The binder covers a largely helical surface of a lysozyme inhibitor LprI-like N-terminal domain-containing protein from Sphingomonadaceae, where exposed aromatic and aliphatic side chains lie among short loops and charged residues.

Target sequence: MPSFAEELGKDDPGWTAQCVKQAEQEGEGTGTLVYARCMVEHRERLQAAQTALVGRIGRVLAGKGPEGTDYKAAKSGFAEAQRHWTAFIGEDCAVVGDVFGYGTAQGLAGEECLIAHYTARNQQLRDLEANYLNP

Starting minibinder, 84 residues: DDDEDLLRSLMAAFKALADLARSLEENGADDSVAVSTTIPVSDAIADEAKHFFSKDGNVKAEVKDGRLTLSFSSPKDLVDFLNQ

The two are predicted to dock like this:
Amino acid sequence: MPSFAEELGKDDPGWTAQCVKQAEQEGEGTGTLVYARCMVEHRERLQAAQTALVGRIGRVLAGKGPEGTDYKAAKSGFAEAQRHWTAFIGEDCAVVGDVFGYGTAQGLAGEECLIAHYTARNQQLRDLEANYLNP
Amino acid sequence: DDDEDLLRSLMAAFKALADLARSLEENGADDSVAVSTTIPVSDAIADEAKHFFSKDGNVKAEVKDGRLTLSFSSPKDLVDFLNQ
Repeated sequence: MPSFAEELGKDDPGWTAQCVKQAEQEGEGTGTLVYARCMVEHRERLQAAQTALVGRIGRVLAGKGPEGTDYKAAKSGFAEAQRHWTAFIGEDCAVVGDVFGYGTAQGLAGEECLIAHYTARNQQLRDLEANYLNP
Repeated sequence: DDDEDLLRSLMAAFKALADLARSLEENGADDSVAVSTTIPVSDAIADEAKHFFSKDGNVKAEVKDGRLTLSFSSPKDLVDFLNQ
């Protein structure tokens, strides 16, 4: 049985391209607007997976950790770190979008930034579980 | 991976278009003059990248010798394309 830690939140880096190809086969819209919608959906999938991964980590930290650990403090710190990370990437990617500019193109740059951040953070969260929490 | 190469090329193209638009604004470009930019593309995804841009009616896309060229009838058409 595959571990949820090994698969949950893992990026499919071709997902947006597959989404664009599928929309094209179905006769939907112009390429640029389809690209933008597909990037939003890609990011939303990574975000949903992160929510599930964060919830799973929180449930582990709600229990009693090994001797010498303080899971209550860890749970509180984890929640705070995740809140700050979420705020940070919103601001970071808004800067990327503002620098790039130009309407739809600005949105593409912002979503690409978010996809990269969610992908990297989801890997960090999987590593936290695998290396330290032994779920 | 061809999907990853396509995505990288599409984003590179949008960056090149934005750079061109900024340059045209800085230099006070004549809005009656056609404008273009060119980026490298791999043979594996060249036709797909061309097709992607060809769906937007204000863009002329051509592939030659491993390069994708995107052309607009005017700086205004380029800016309008970017501001969709």

The structures here are predicted, and every binding outcome is computed from them rather than measured.

The binder's first helix runs across target Tyr35, Leu108, Phe100 and Tyr102. Its second helix meets target Lys21, Glu24 and Tyr35, and the end of its third lies along target Tyr102 to Ala105. Every swap is made in the binder, on the baseline, meaning the best design so far.

## Design 1: position 84

With tyrosine in place of Gln84, predicted binding is much weaker. This terminal glutamine rests against target Thr32, and its backbone hydrogen-bonds to target Thr104. The variant cannot be placed reliably on the target; perhaps the ring is too bulky for this corner. Gln84 stays.

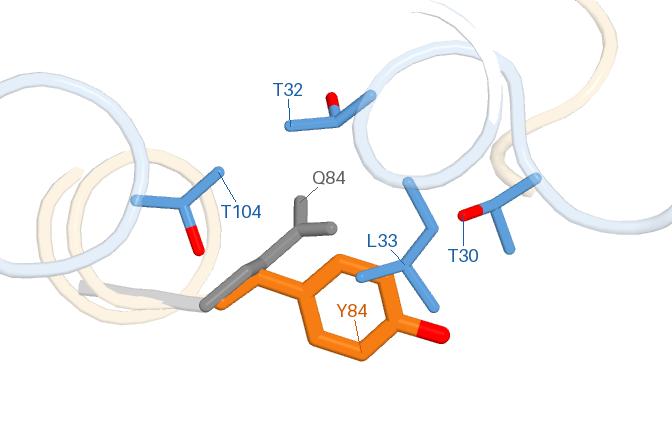
Tyrosine (orange) in place of Gln84 (gray), with target Thr30, Thr32, Leu33 and Thr104 in blue. Dashes in these pictures mark polar contacts in a single prediction; the discussion ignores those that don't recur across predictions.

## Design 2: positions 22 and 52

Lysine in place of Arg22, with tyrosine in place of Phe52, ranks far lower. Arg22, on the first helix, hydrogen-bonds to the backbone of target Val99 and Phe100, while Phe52, on the second, lies against target Gly31 and Tyr35. No trustworthy complex emerges, so the effects of the lost guanidinium and the added hydroxyl cannot be separated.

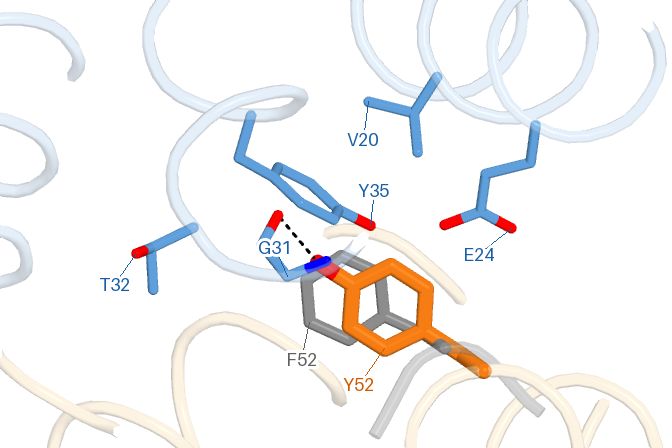
Tyrosine in place of Phe52, near target Val20, Gly31 and Tyr35.

## Design 3: positions 55 and 83

Arginine in place of Lys55 and leucine in place of Asn83 make the modelled interaction much weaker. Lys55, on the second helix, forms a salt bridge with target Glu24. Asn83, on the third, touches target Tyr102 and hydrogen-bonds to the backbone of target Gly103. A leucine side chain cannot make that bond, but the variant's placement is uncertain and either swap could be responsible.

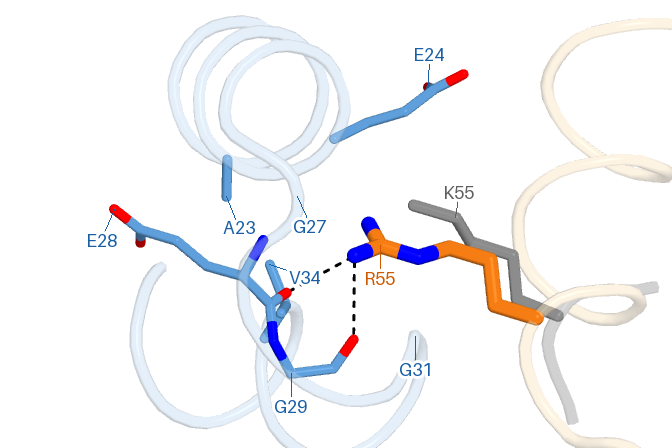
Arginine in place of Lys55, near target Glu24, Glu28 and Gly31.

## Design 4: position 14

With tyrosine in place of Phe14, predicted binding is much stronger. The ring, midway along the first helix, still sits against target Thr32, Tyr35 and Leu108, and the residue now hydrogen-bonds to that threonine. The likely benefit is a polar anchor added without sacrificing aromatic packing. Elsewhere, binder Glu25 gains a hydrogen bond to target Tyr102, although binder Ala18 loses touch with target Phe100. This becomes the baseline.

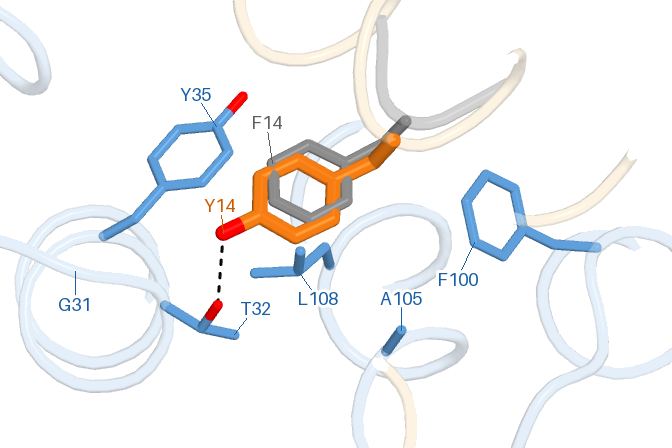
Tyrosine in place of Phe14, among target Thr32, Tyr35 and Leu108.

## Design 5: positions 7 and 83

Alanine goes in place of Leu7 and arginine in place of Asn83, and the modelled interaction gets stronger. On the first helix, Leu7 leans on target Thr16 and Ala17; alanine gives that up, but its backbone hydrogen-bonds to target Tyr35, possibly because a small side chain allows a closer approach. Arg83 trades the asparagine's bond to target Gly103 for packing against target Tyr102. Binder Lys15 also gains a salt bridge to target Glu112. Neither swap can take sole credit, and both enter the baseline.

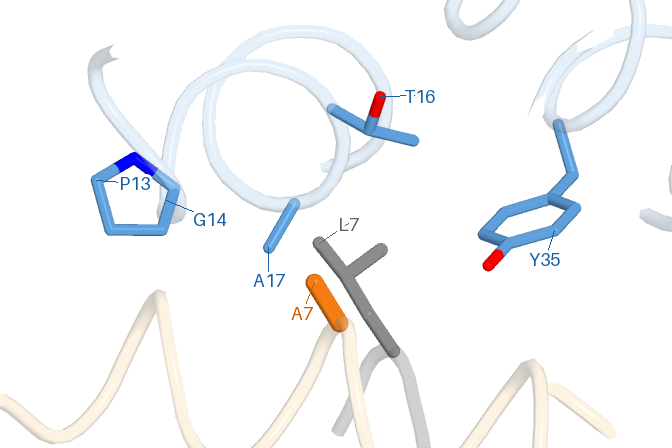
Alanine in place of Leu7, near target Thr16, Ala17 and Tyr35.

## Design 6: positions 18 and 55

The design with methionine in place of Ala18 and glycine in place of Lys55 is expected to be a much weaker binder. Ala18, on the first helix, sits against target Phe100 and Tyr102. Methionine also reaches target Gly101 and Ala105, but binder Arg22 loses its hold on target Tyr102. Glycine, meanwhile, gives up the salt bridge to target Glu24. This pair alone cannot show which loss matters.

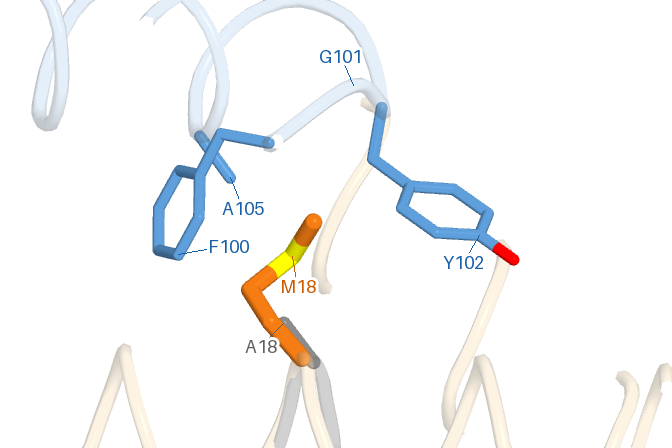
Methionine in place of Ala18, beside target Phe100, Gly101, Tyr102 and Ala105.

## Design 7: position 18

Methionine in place of Ala18, on its own, ranks far lower. It makes the same extra contacts, and binder Arg22 again loses its packing and backbone hydrogen bond with target Tyr102. Methionine is thus enough to cause a large drop, probably by crowding a spot where a methyl group fits snugly. Touching more of the target need not mean fitting it better.

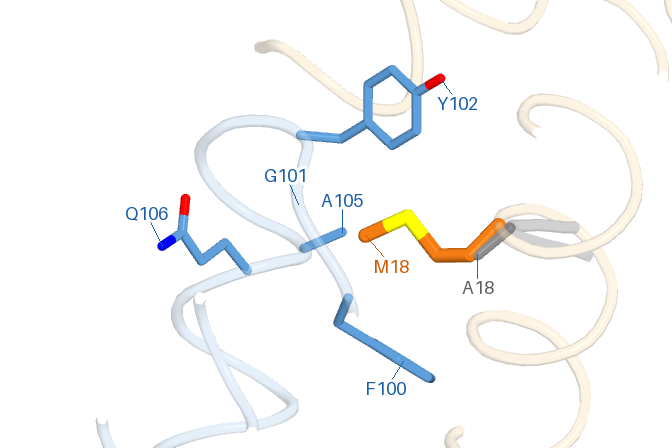
Methionine in place of Ala18, with target Phe100, Tyr102, Ala105 and Gln106.

## Design 8: positions 4 and 22

With glutamine in place of Glu4 and phenylalanine in place of Arg22, the modelled interaction gets much weaker. Glu4, early in the first helix, touches target Pro13, while Arg22 packs and hydrogen-bonds with target Phe100 and Tyr102. A phenyl ring cannot donate arginine's bond to the target backbone, a plausible cost, but there is no dependable arrangement to inspect and neither swap is isolated.

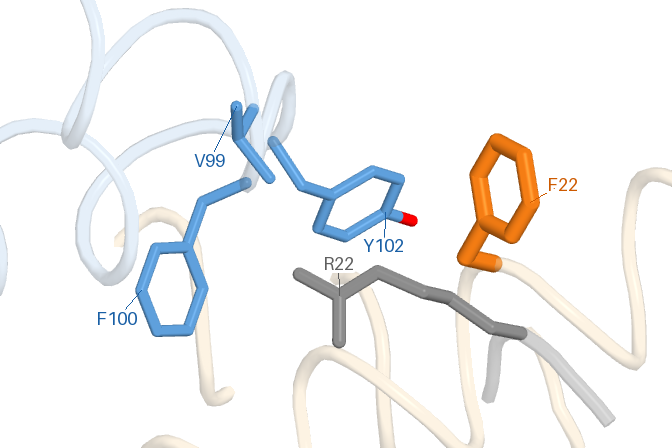
Phenylalanine in place of Arg22, near target Val99, Phe100 and Tyr102.

## Design 9: positions 2 and 51

Leucine in place of Asp2 and lysine in place of His51 give weaker predicted binding. Neither residue at position 2 has a lasting contact with the target. His51, on the second helix, lies against target Glu24 and hydrogen-bonds to it, whereas lysine only grazes it. Binder Glu48 also loses its salt bridge to target Lys21. The contacts point toward position 51 without proving it.

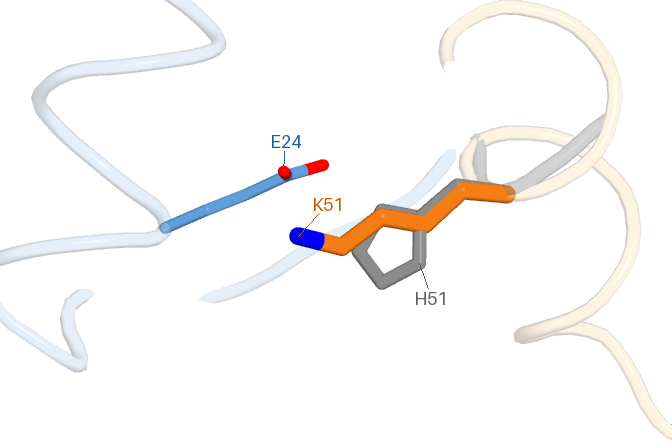
Lysine in place of His51, beside target Glu24.

## Design 10: positions 52 and 55

Isoleucine in place of Phe52, together with glycine in place of Lys55, ranks far lower. Isoleucine keeps the ring's partners, target Val20, Gly31 and Tyr35, and adds target Thr32, while glycine drops the salt bridge to target Glu24. The whole binder shifts, however, and its Asp3 loses its hold on target Gln18 and Lys21. A local change seems to unsettle distant parts of the interface.

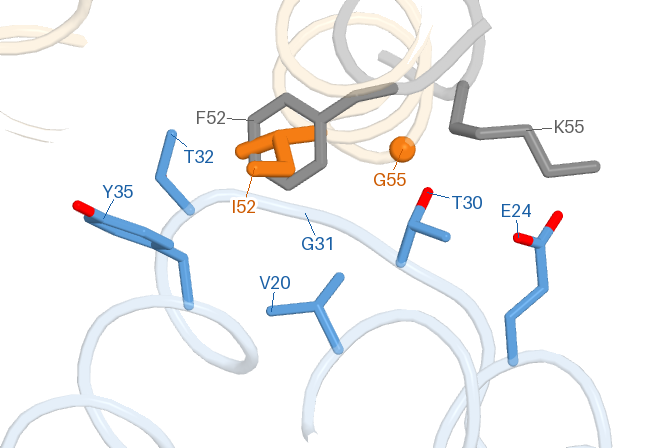
Isoleucine in place of Phe52 and glycine in place of Lys55, with target Val20, Glu24, Gly31 and Tyr35.

## Design 11: position 52

With only isoleucine in place of Phe52, predicted binding is much weaker, and the binder finds no well-defined seat. Isoleucine is hydrophobic too, so shape probably matters: a short, branched side chain may not cover target Val20, Gly31 and Tyr35 as the flat ring does.

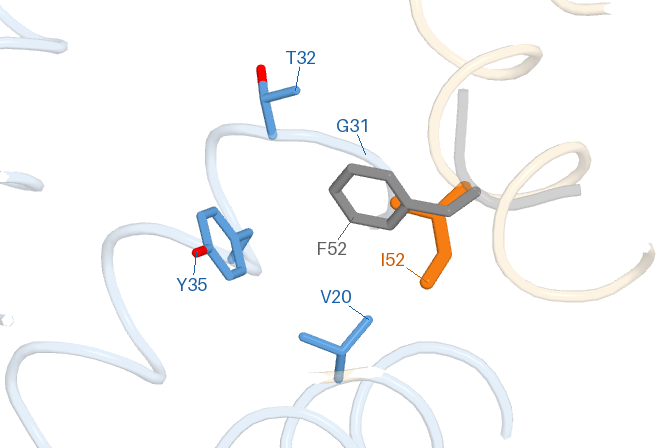
Isoleucine in place of Phe52, near target Val20, Gly31, Thr32 and Tyr35.

## Design 12: position 51

Lysine in place of His51, alone this time, makes the modelled interaction weaker. The hydrogen bond and close packing with target Glu24 again dwindle to a glancing touch. A positive charge looks attractive beside a glutamate, but the compact imidazole apparently positions its donor better than the flexible lysine can.

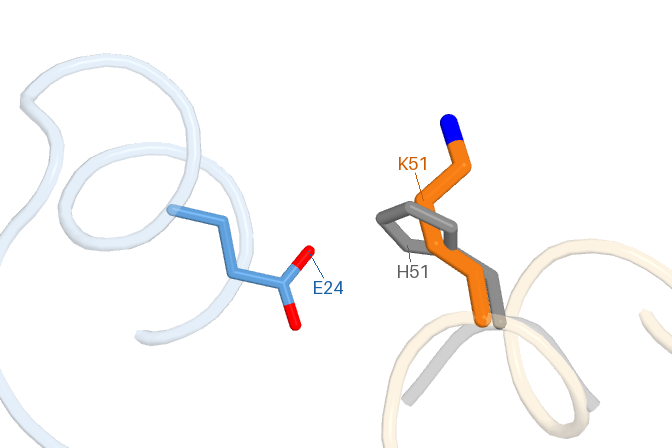
Lysine in place of His51, with target Glu24.

## Design 13: positions 4 and 48

Tryptophan in place of Glu4 and arginine in place of Glu48 are expected to make a much weaker binder. Glu4 touches target Pro13, and Glu48, on the second helix, pairs with target Lys21. Reversing that charge could turn attraction into repulsion, and the indole may be awkward beside the proline. The predicted complex is too uncertain to decide between them.

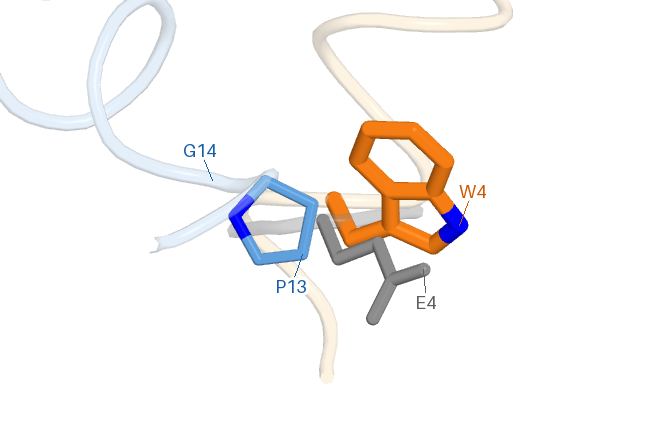
Tryptophan in place of Glu4, beside target Pro13 and Gly14.

## Design 14: position 83

Glutamate in place of Arg83 ranks lower. Both side chains lie against target Tyr102, so the contacts do not explain the drop. The target is acidic overall, which may make an added negative charge unwelcome. Arg83 stays.

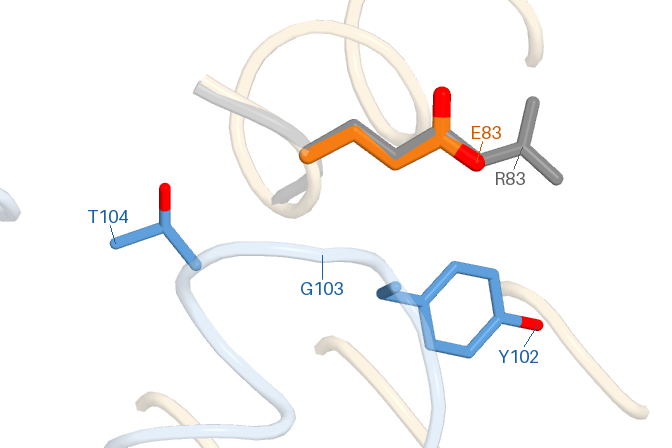
Glutamate in place of Arg83, near target Tyr102, Gly103 and Thr104.

## Design 15: position 2

Leucine in place of Asp2 leaves predicted binding about the same. Neither residue engages the target consistently from this tip of the first helix, which fits with Lys51 causing the decline in design 9. The baseline keeps Asp2.

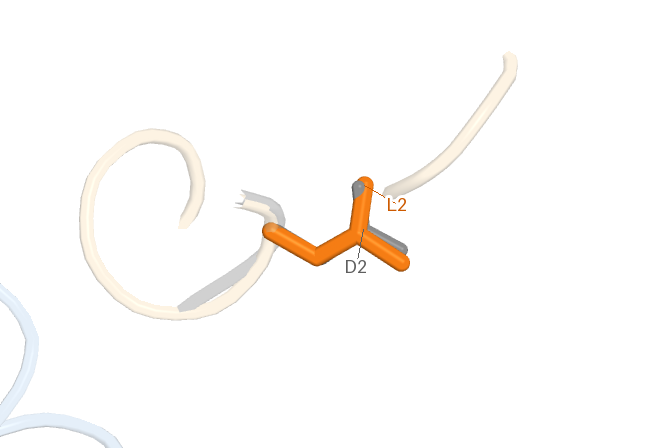
Leucine in place of Asp2, with no target residue close enough to draw.

## Design 16: position 52

With serine in place of Phe52, the modelled interaction gets much weaker. No convincing docked arrangement remains. A small polar side chain presumably leaves bare the surface that phenylalanine covers on target Val20, Gly31 and Tyr35.

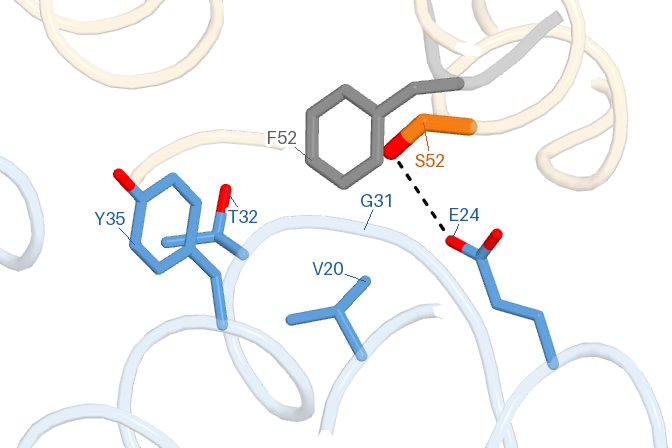
Serine in place of Phe52, near target Val20, Gly31 and Tyr35.

## Design 17: positions 11 and 14

Arginine in place of Met11 and phenylalanine in place of Tyr14 rank far lower together. Met11, on the first helix, rests on target Leu108 and Glu112, and Tyr14 hydrogen-bonds to target Thr32. Removing the hydroxyl reverses design 4, and arginine may sit poorly against the leucine despite the nearby glutamate. With the binder's position unresolved, each swap's share is unknown.

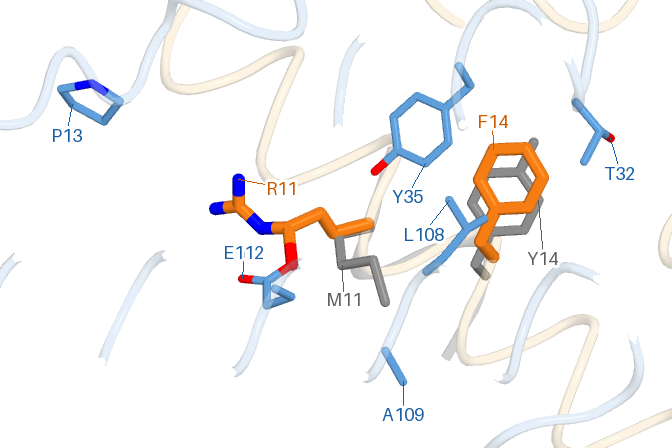
Arginine in place of Met11 and phenylalanine in place of Tyr14, with target Thr32, Tyr35, Leu108 and Glu112.

## Design 18: position 4

Histidine in place of Glu4 gives weaker predicted binding. Both residues touch target Pro13, and the contacts offer no clear reason. Glutamate near a helix's amino terminus tends to stabilize it, so the cost might lie within the binder.

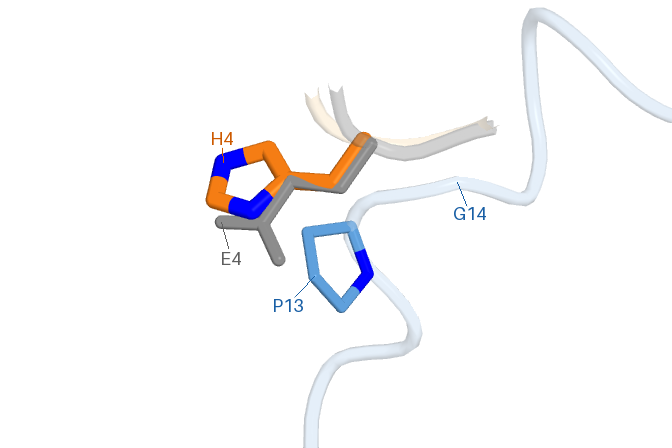
Histidine in place of Glu4, beside target Pro13 and Gly14.

## Design 19: position 55

Glycine in place of Lys55, by itself, gives stronger predicted binding. The salt bridge to target Glu24 disappears, and glycine only brushes target Thr30 and Gly31. Its neighbours gain, though: binder Phe52 makes a backbone-to-backbone hydrogen bond with target Gly31, while binder Asp56 settles against that glycine and bonds to the backbone of target Thr32. Removing the side chain probably lets this helix end approach the target loop. The declines in designs 6 and 10 therefore seem to come from the accompanying swaps. Gly55 joins the baseline.

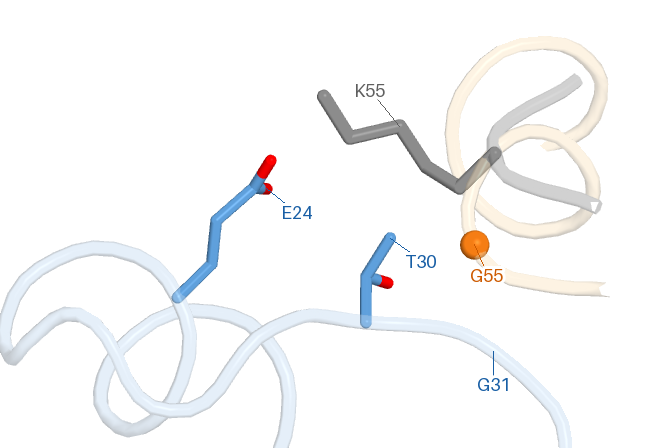
Glycine in place of Lys55, near target Glu24, Thr30 and Gly31.

## What this target wants

Design 19 is the best overall and is expected to be a much stronger binder than the start. It carries Ala7, Tyr14, Gly55 and Arg83.

Final sequence: DDDEDLARSLMAAYKALADLARSLEENGADDSVAVSTTIPVSDAIADEAKHFFSGDGNVKAEVKDGRLTLSFSSPKDLVDFLRQ

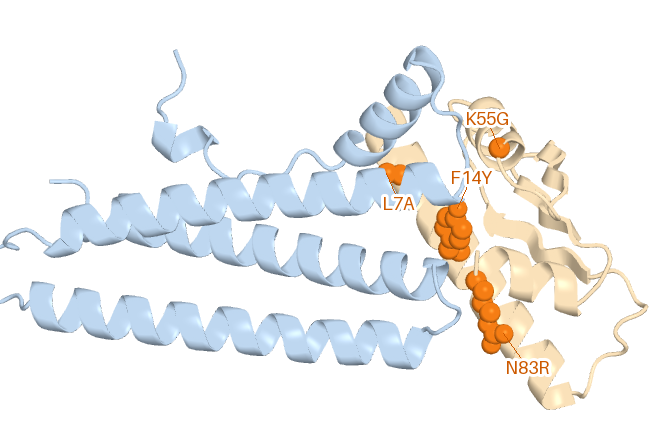
The final complex, with the target pale blue, the binder pale orange and the side chains that differ from the start as orange spheres.

The predictions favor an interface built around two binder rings that meet target Tyr35: tyrosine at 14, which also hydrogen-bonds to target Thr32, and phenylalanine at 52, where isoleucine and serine are poor substitutes. Binder Leu10, Met11 and Leu82 extend the hydrophobic packing, though none is tested alone.

They also favor small residues where the chains come close: alanine at binder position 18, glycine at 55, and possibly alanine at 7, whose gain comes together with Arg83. Among the binder's polar positions, they prefer histidine to lysine at 51, glutamate to histidine at 4, and arginine to glutamate at 83. Glutamine at 84 fares far better than tyrosine. Binder Arg22 and Glu48 look worth keeping, although the evidence comes only from paired swaps, while position 2 tolerates leucine.

Above all, the predictions argue against adding bulk at binder position 18, removing the ring at 52, or assuming that a lysine near target Glu24 must help. On this surface, close fit and well-placed hydrogen bonds appear to count for more than that charge pairing.